# Designing a minibinder against the thioesterase PaaI

The target is the acyl-coenzyme A thioesterase PaaI from Candidatus Hydrogenedentes.

Target sequence: MDLLREYFKGDKLAATLGMTIERIEPGAAVVTMPLAECHQNGLGSAHGGALFSLADFCFAVASNSHGRVAVAINCTISFHRGIRSGVLTATAREIHCGATIAAYIVEITDEQHKSIATFQGQVFRTQNTIEAVLAERKAAGQEKDPD

Starting binder: GSMVAKLLERPDPNIYKLAVTYTNKDGVTRDYLLILTLDPDSARERGGKIWVDAQIELFDADGNLLLNIEHPMILADALKVAKDAAKDQLDIQN

Modelled complex:
């Protein structure tokens, strides 16, 4: 799981929005995001795009947790409640993990465990590995420095 | 469930059309169309393998698109990847 945490440090949007990976397990993830002004829509509530980004990041963590790079092929979100403050928790679980396609559900909840949004997504499990991508990142840094 | 895929036609050497028959756990059989399209101009060597940009599309009998994947893959495995993707998608839906 330390390899996956290193891999996901590269997600600049998640970092910008203040997301923290609390737990990574095979096919599962928990991510938190404290709400701040940068997440607000024009009414002062959490922006639907911020909620989607949180669910999408949690989904990426869970779907890549088996060691293969997995890319999203479809995603759907349903918004249940507005929220103005506090810490949001996204929790991803695996519905199906096939040889090539896997499917996940993500629930976003508030601090009282009320449902804020539900996200569903499918990934294509690529033939590339997390380890290979990290090795390529290290090699690219070495080439840039010596070259 | 179980899946059988049969190659239908080769109008273009970079396009594979397969008739797919899927039988669910209740014994119900349905037909689908699986299309694998390869972009030969994208071929490149990486890690001792030839990689190619590919598209995988799965359609039901009414022509509804159920799956659309556009992603590089290893050429030698592309047909297997397409068949596996179709089976996984149909396992999810049934």
């Amino acid at each position: 799981m330390d390899l996956l945490r290193e891999y996901f440090k590269g997600d600049k949007l998640a970092a910008t929005l203040g997301m923290t990976i609390e737990r990574i397990e095979p096919g599962a993830a928990v991510v938190t995001m404290p709400l701040a002004e940068c997440h607000q829509n024009g009414l002062g509530s959490a922006h639907g795009g911020a909620l989607f980004s949180l669910a999408d990041f949690c989904f990426a963590v869970a779907s890549n947790s088996h060691g293969r790079v997995a890319v999203a092929i479809n995603c759907t979100i349903s918004f249940h409640r507005g929220i103005r403050s506090g810490v949001l928790t996204a929790t991803a679980r695996e519905i199906h993990c096939g040889a090539t396609i896997a499917a996940y559900i993500v629930e976003i909840t508030d601090e009282q465990h009320k449902s804020i949004a539900t996200f569903q997504g499918q990934v294509f499990r690529t033939q590339n590995t997390i380890e290979a991508v990290l090795a390529e990142r290290k090699a690219a840094g070495q080439e840039k420095d010596p070259d | 469930g179980s899946m059988v895929a049969k190659l239908l036609e080769r109008p273009d050497p970079n396009i594979y059309k397969l008739a797919v028959t899927y039988t669910n756990k209740d014994g119900v059989t349905r037909d689908y169309l699986l299309i694998l399209t390869l972009d030969p101009d994208s071929a490149r060597e990486r890690g001792g393998k030839i990689w190619v940009d590919a598209q995988i599309e799965l359609f039901d009998a009414d022509g509804n698109l159920l799956l659309n994947i556009e992603h590089p893959m290893i050429l030698a495995d592309a047909l297997k990847v397409a068949k596996d993707a179709a089976k996984d998608q149909l396992d999810i839906q049934n």

All structures and outcomes described here come from computer predictions, and none has been measured in an experiment.

## Binder strand 6 and helix 1

The first mutant, H71Y with Q89Y, is worth a look because it improves predicted binding. On binder strand 6, Tyr71 lies against the target's Val71, Phe124 and Thr126, just as histidine does. On binder helix 1, Tyr89 gives up glutamine's hydrogen bond to target Gln122 and only grazes that residue and Ile101, while binder Ile92 gains contact with Ile101. The larger rings may fill the interface better, but neither edit can take the credit alone. This mutant becomes the parent.

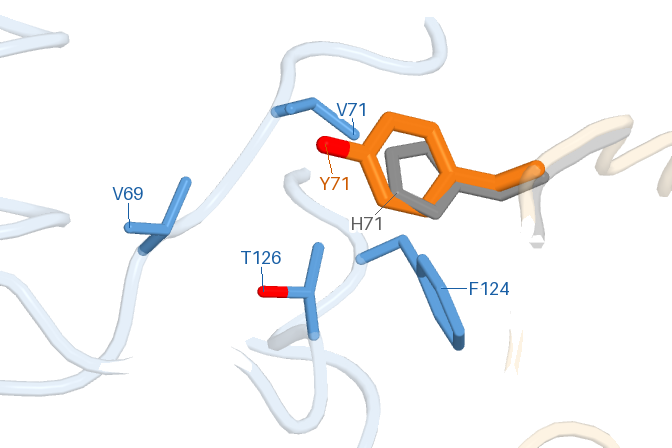
H71Y beside target Val69, Val71, Phe124 and Thr126, with the old side chain in gray, the new one in orange and target residues in blue. Here and below, any dashes link polar atoms that lie close in one sampled model; the text goes by what most predictions agree on, which may be fewer bonds.

With I92V installed, the design is predicted to be a far inferior binder. Ile92, on helix 1, rests against the target's His96, Ile101 and Ala103, whereas valine reaches only His96. Valine is just one carbon smaller, so the size of the loss suggests that this largely nonpolar patch demands a close fit. The parent keeps Ile92.

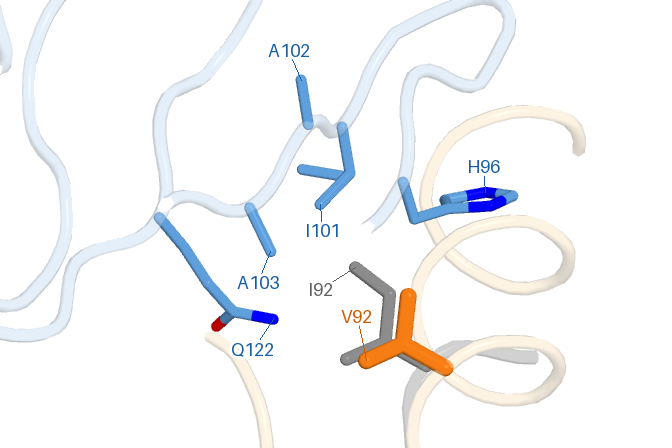
I92V beside target His96, Ile101, Ala103 and Gln122.

With Y71V, the computed affinity falls. Valine still meets target Phe124 but loses the tyrosine's contacts with target Val71 and Thr126. Elsewhere, binder Met73 leaves Phe124, and binder Leu67 replaces Ile92 against target Ile101. A small hydrophobic group apparently cannot cover the surface that a flat ring spans, and Tyr71 stays.

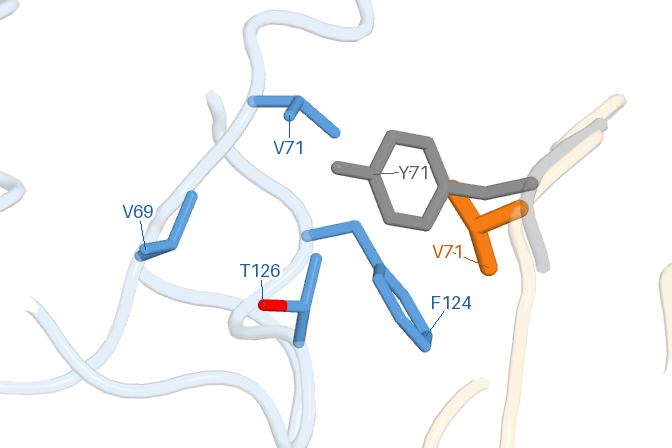
Y71V beside target Val69, Val71, Phe124 and Thr126.

The V81L change is about neutral for predicted binding. Val81, on binder helix 1, sits against target Phe124, while leucine sits against target Gln127 instead. Leucine branches farther from the backbone, and here it seems to exchange one useful contact for another. The parent is unchanged.

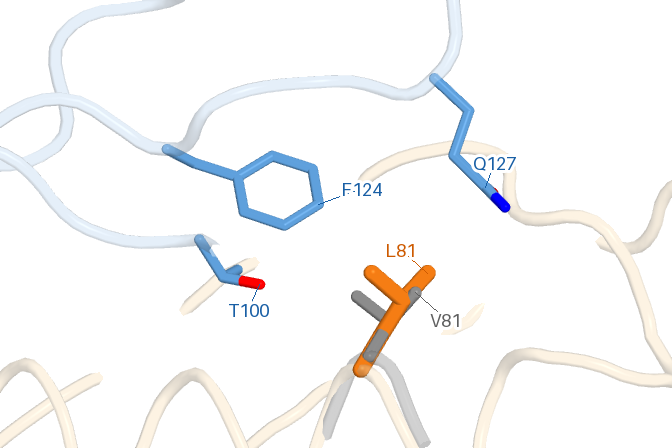
V81L beside target Thr100, Phe124 and Gln127.

When Y89S is modeled, the complex is strongly destabilized. Binder Tyr89 only brushes the target's Ile101 and Gln122, and serine still brushes Ile101, so the local contacts hardly explain the result. Elsewhere, binder Arg46 loses its hydrogen bond to target Asn128, and binder Met73 loses contact with Phe124. The ring may help hold the whole binder in position. Tyr89 is retained.

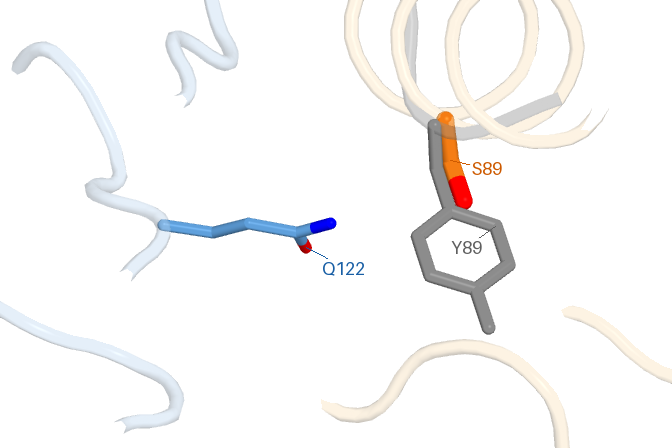
Y89S beside target Gln122.

Y71H with Y89I is worth a look because it impairs predicted binding. Binder His71 keeps the tyrosine's partners, target Val71, Phe124 and Thr126. Binder Ile89 settles against target Ile101, while Ile92 loses its contact there. As in the starting design, a pair without tyrosines fares worse than the parent, though the cost cannot be divided between the edits. Neither is kept.

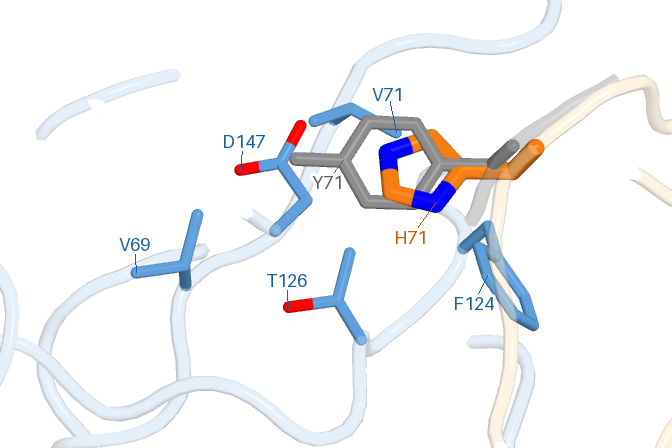
Y71H, in the mutant that also carries Y89I, beside target Val69, Val71, Phe124, Thr126 and Asp147.

## A binder loop, strand 6 and helix 1

With A61S installed, the design is expected to be a roughly equivalent binder. Position 61 lies in a binder loop, and neither alanine nor serine makes a lasting contact with the target. The added hydroxyl presumably has nothing to offer the interface, so the parent keeps alanine.

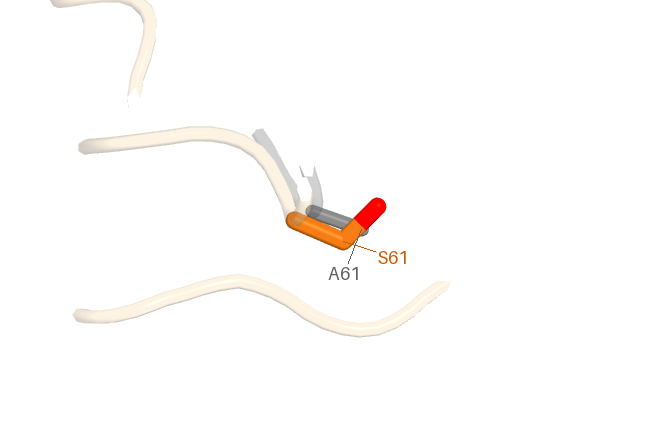
A61S, with no target residue near enough to be drawn.

With Y71H and Y89S together, the predicted affinity falls sharply. The model finds no reliable placement for the binder, so there are no new contacts to compare with the old. Y89S is already very damaging alone, and it may account for much of this result. Both tyrosines remain in the parent.

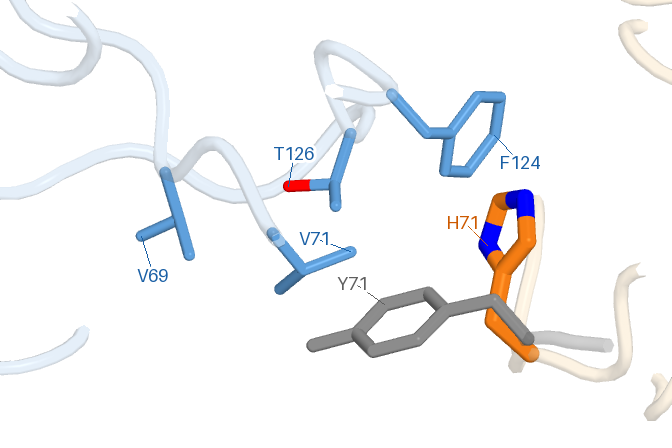
Y71H beside target Val69, Val71, Phe124 and Thr126, with the double mutant laid onto the parent's pose.

The L67F change is close to neutral for modeled binding. Leu67, on binder strand 6, only grazes target Ile73, whereas phenylalanine leans on target Ile101. Binder Tyr89 gains firmer contact with Gln122, but Ile92 loses Ile101. The ring seems to redistribute the packing without adding to it, and it is not carried forward.

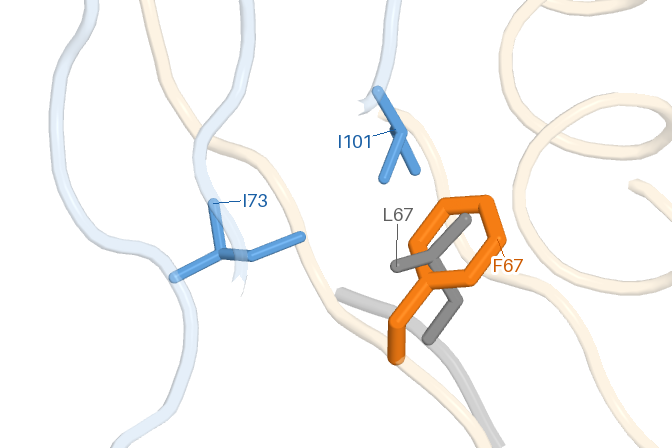
L67F beside target Ile73 and Ile101.

When I74G is modeled, the complex is destabilized. Ile74, on binder strand 6, holds target Gln127 through both a backbone hydrogen bond and side-chain packing. Glycine preserves the bond but has no side chain to pack, and the bond from binder Arg46 to target Asn128 also disappears. Lost packing and a more flexible strand are both plausible causes. Ile74 stays.

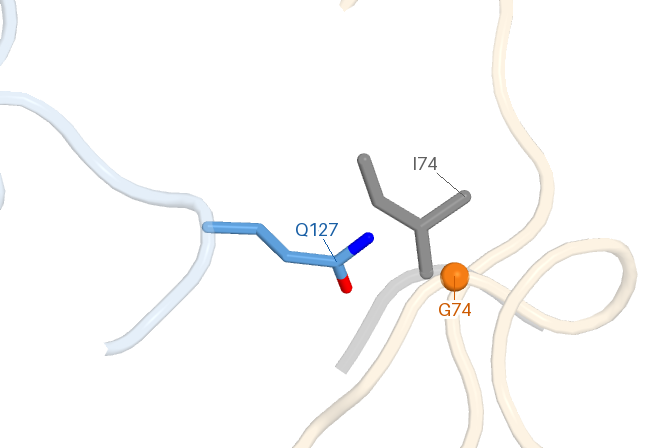
I74G beside target Gln127.

I92T is worth a look because it severely impairs predicted binding. Like valine, threonine touches target His96 but misses Ile101 and Ala103, and it also brings a hydroxyl to a largely nonpolar site. Binder Ala85 trades its packing against target Thr100 for a backbone hydrogen bond, and binder Asp88 gains a bond to Thr100 too. These bonds evidently do not make up for the shorter side chain, and the edit is dropped.

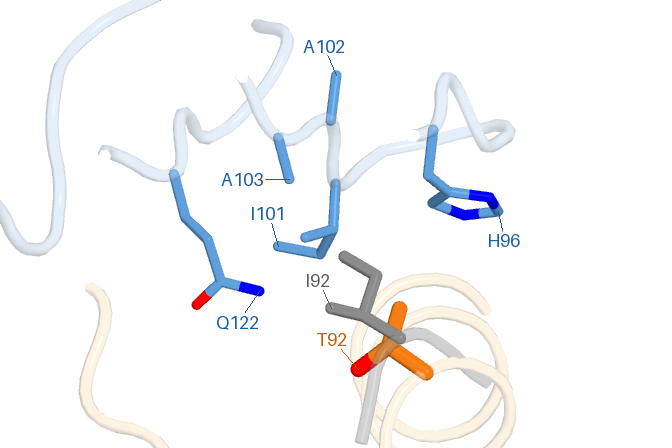
I92T beside target His96, Ile101, Ala103 and Gln122.

With V81I installed, the design is predicted to be a superior binder. Isoleucine keeps valine's contact with target Phe124 and adds one with Gln127, joining the partners that valine and leucine reach separately. The likely reason is that it retains valine's branch near the backbone while extending one arm. Binder Leu67 also takes over from Ile92 against target Ile101. This mutant is the new parent.

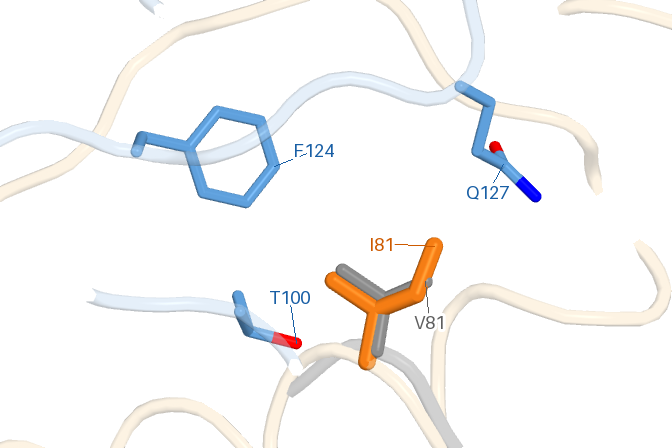
V81I beside target Thr100, Phe124 and Gln127.

With E9K, the computed affinity stays about where it was. This binder loop position has no persistent contact with the target under either charge, which probably explains the tolerance. Binder Leu67 slips off target Ile101 at no clear cost. The parent keeps Glu9.

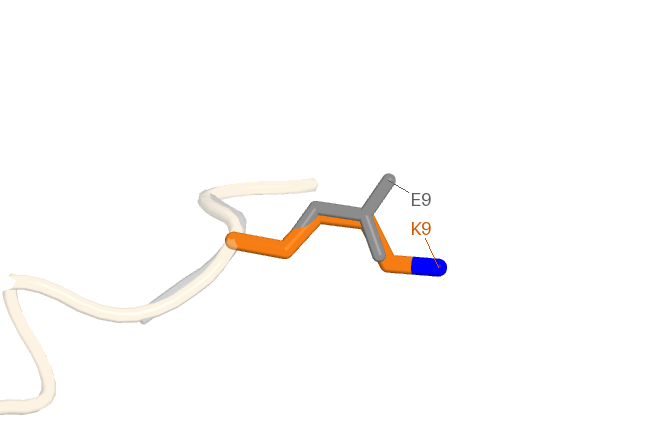
E9K, with no target residue near enough to be drawn.

## Facing the target's strands and the Ala99–Thr100 loop

The I92V change, now made in the Ile81 parent, badly hurts predicted binding. Here binder Ile92 contacts target His96 and Ala103, and valine keeps only His96. Binder Tyr89 gains contact with Gln122, while Leu67 loses Ile101. Every shortened version of position 92 loses Ala103, whereas Ile92 can leave Ile101 without apparent harm, so reaching Ala103 seems to be what counts. Ile92 is kept.

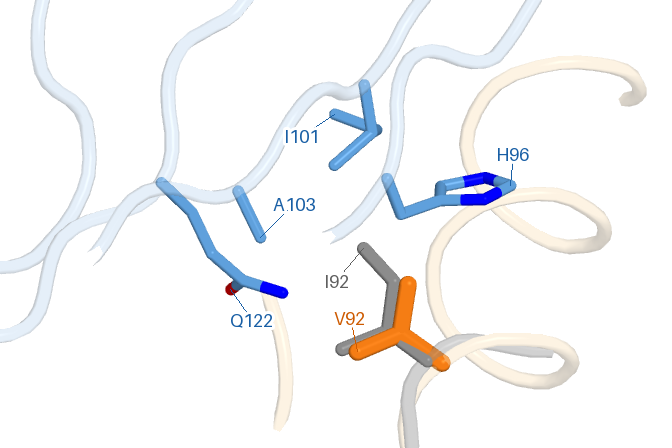
I92V in the Ile81 parent, beside target His96, Ile101, Ala103 and Gln122.

When Y71D is modeled, the complex is greatly destabilized. Aspartate still touches target Phe124 and Thr126 but misses target Val71, and binder Ile69 loses target Ile73. Binder Ala85 and Asp88 again gain hydrogen bonds to Thr100, with Ala85 giving up its packing there. Aspartate probably pays twice, for being short and for placing a charge against a hydrophobic surface. Tyr71 remains.

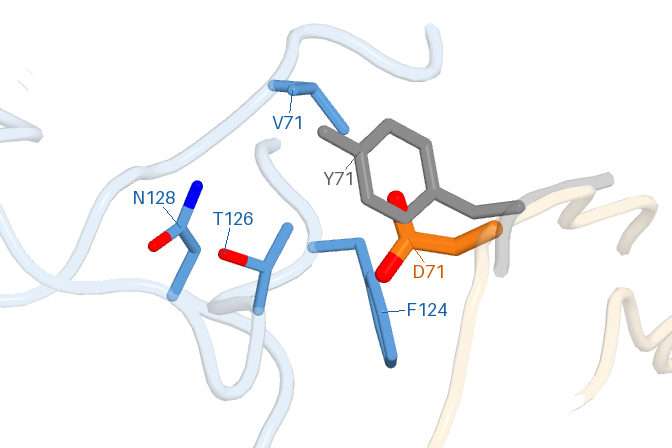
Y71D beside target Val71, Phe124, Thr126 and Asn128.

D84S is worth a look because it improves predicted binding. Asp84, on binder helix 1, rests against Ala99 in a target loop, whereas serine forms a hydrogen bond with the neighboring Thr100. A small neutral hydroxyl may suit this spot because it finds a partner and spares the cost of partly burying a carboxylate. This mutant becomes the parent.

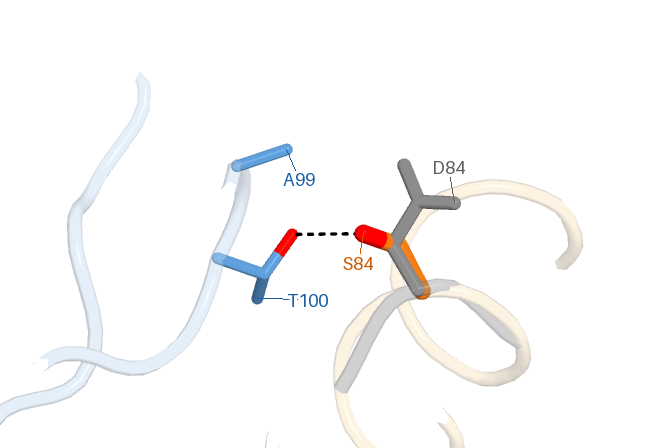
D84S beside target Ala99 and Thr100.

## Binder strands 5 and 6 and helix 1

With Q55R installed, the design is expected to be an essentially equivalent binder. Position 55 lies on binder strand 5, and neither glutamine nor the longer, positively charged arginine engages the target consistently. The parent keeps Gln55.

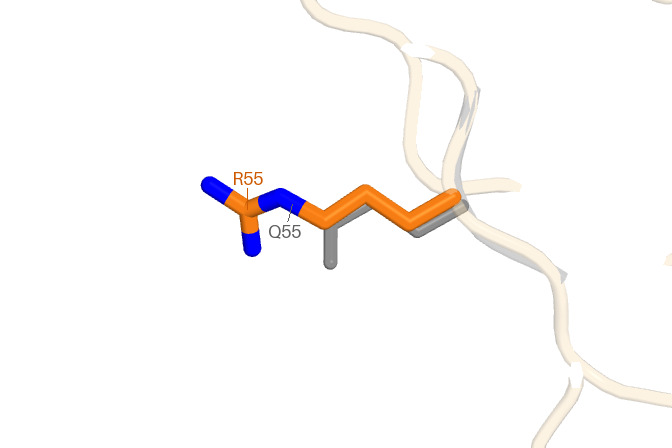
Q55R, with no target residue near enough to be drawn.

With I69Y and A85H together, the predicted affinity drops steeply. In the parent, Ile69 on strand 6 nestles against the target's Ile73 and Phe124, and Ala85 on helix 1 against its Thr100 and Ile101. The mutant has no trustworthy bound pose. Both edits put larger, more polar rings into sites that are already packed, so crowding is a reasonable guess, but either or both could be responsible. Neither is adopted.

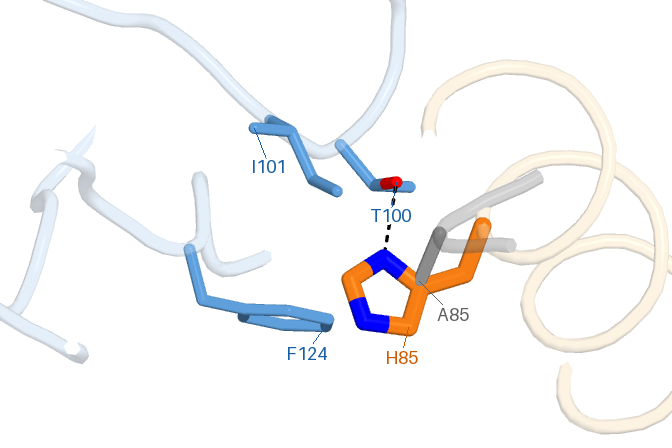
A85H, from the mutant that also carries I69Y, beside target Thr100, Ile101 and Phe124.

## What the target asks of a binder

The best design carries H71Y, V81I, D84S and Q89Y. It is predicted to bind far better than the starting design, and its interface is modeled with confidence.

Final binder: GSMVAKLLERPDPNIYKLAVTYTNKDGVTRDYLLILTLDPDSARERGGKIWVDAQIELFDADGNLLLNIEYPMILADALKIAKSAAKDYLDIQN

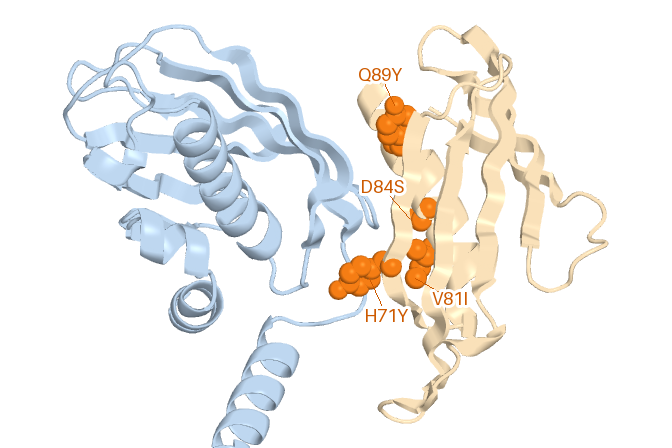
The final complex, with the target in pale blue, the binder in pale orange and the side chains that differ from the start as orange spheres.

The predictions favor close, mostly hydrophobic packing on the target's strands. At binder position 71, they favor a ring that spans target Val71, Phe124 and Thr126, with Ile69 alongside on target Ile73 and Phe124. Isoleucine is preferred at 81, bridging Phe124 and Gln127, and at 92, reaching His96 and Ala103. Tyrosine is favored at 89, although its light contacts do not show why.

At the target's loops, the predictions favor a mix of packing and hydrogen bonds. Binder Ser84 bonds to Thr100, Ala85 fits against Thr100 and Ile101, and Ile74 holds Gln127 through both backbone and side chain. Other binder contacts are present in the first and final designs but are not tested by edits. Asp88 bonds to the target backbone from Ala99 to Ile101, Trp51 and Asp77 engage Gln127, and Arg46 bonds to Asn128 and forms a salt bridge with Glu136.

The predictions argue against shortening binder position 92, placing valine or aspartate at 71, reducing 89 to serine or 74 to glycine, and enlarging 69 and 85 together. Edits at binder positions 9, 55 and 61, which lack stable contact with the target, make little computed difference.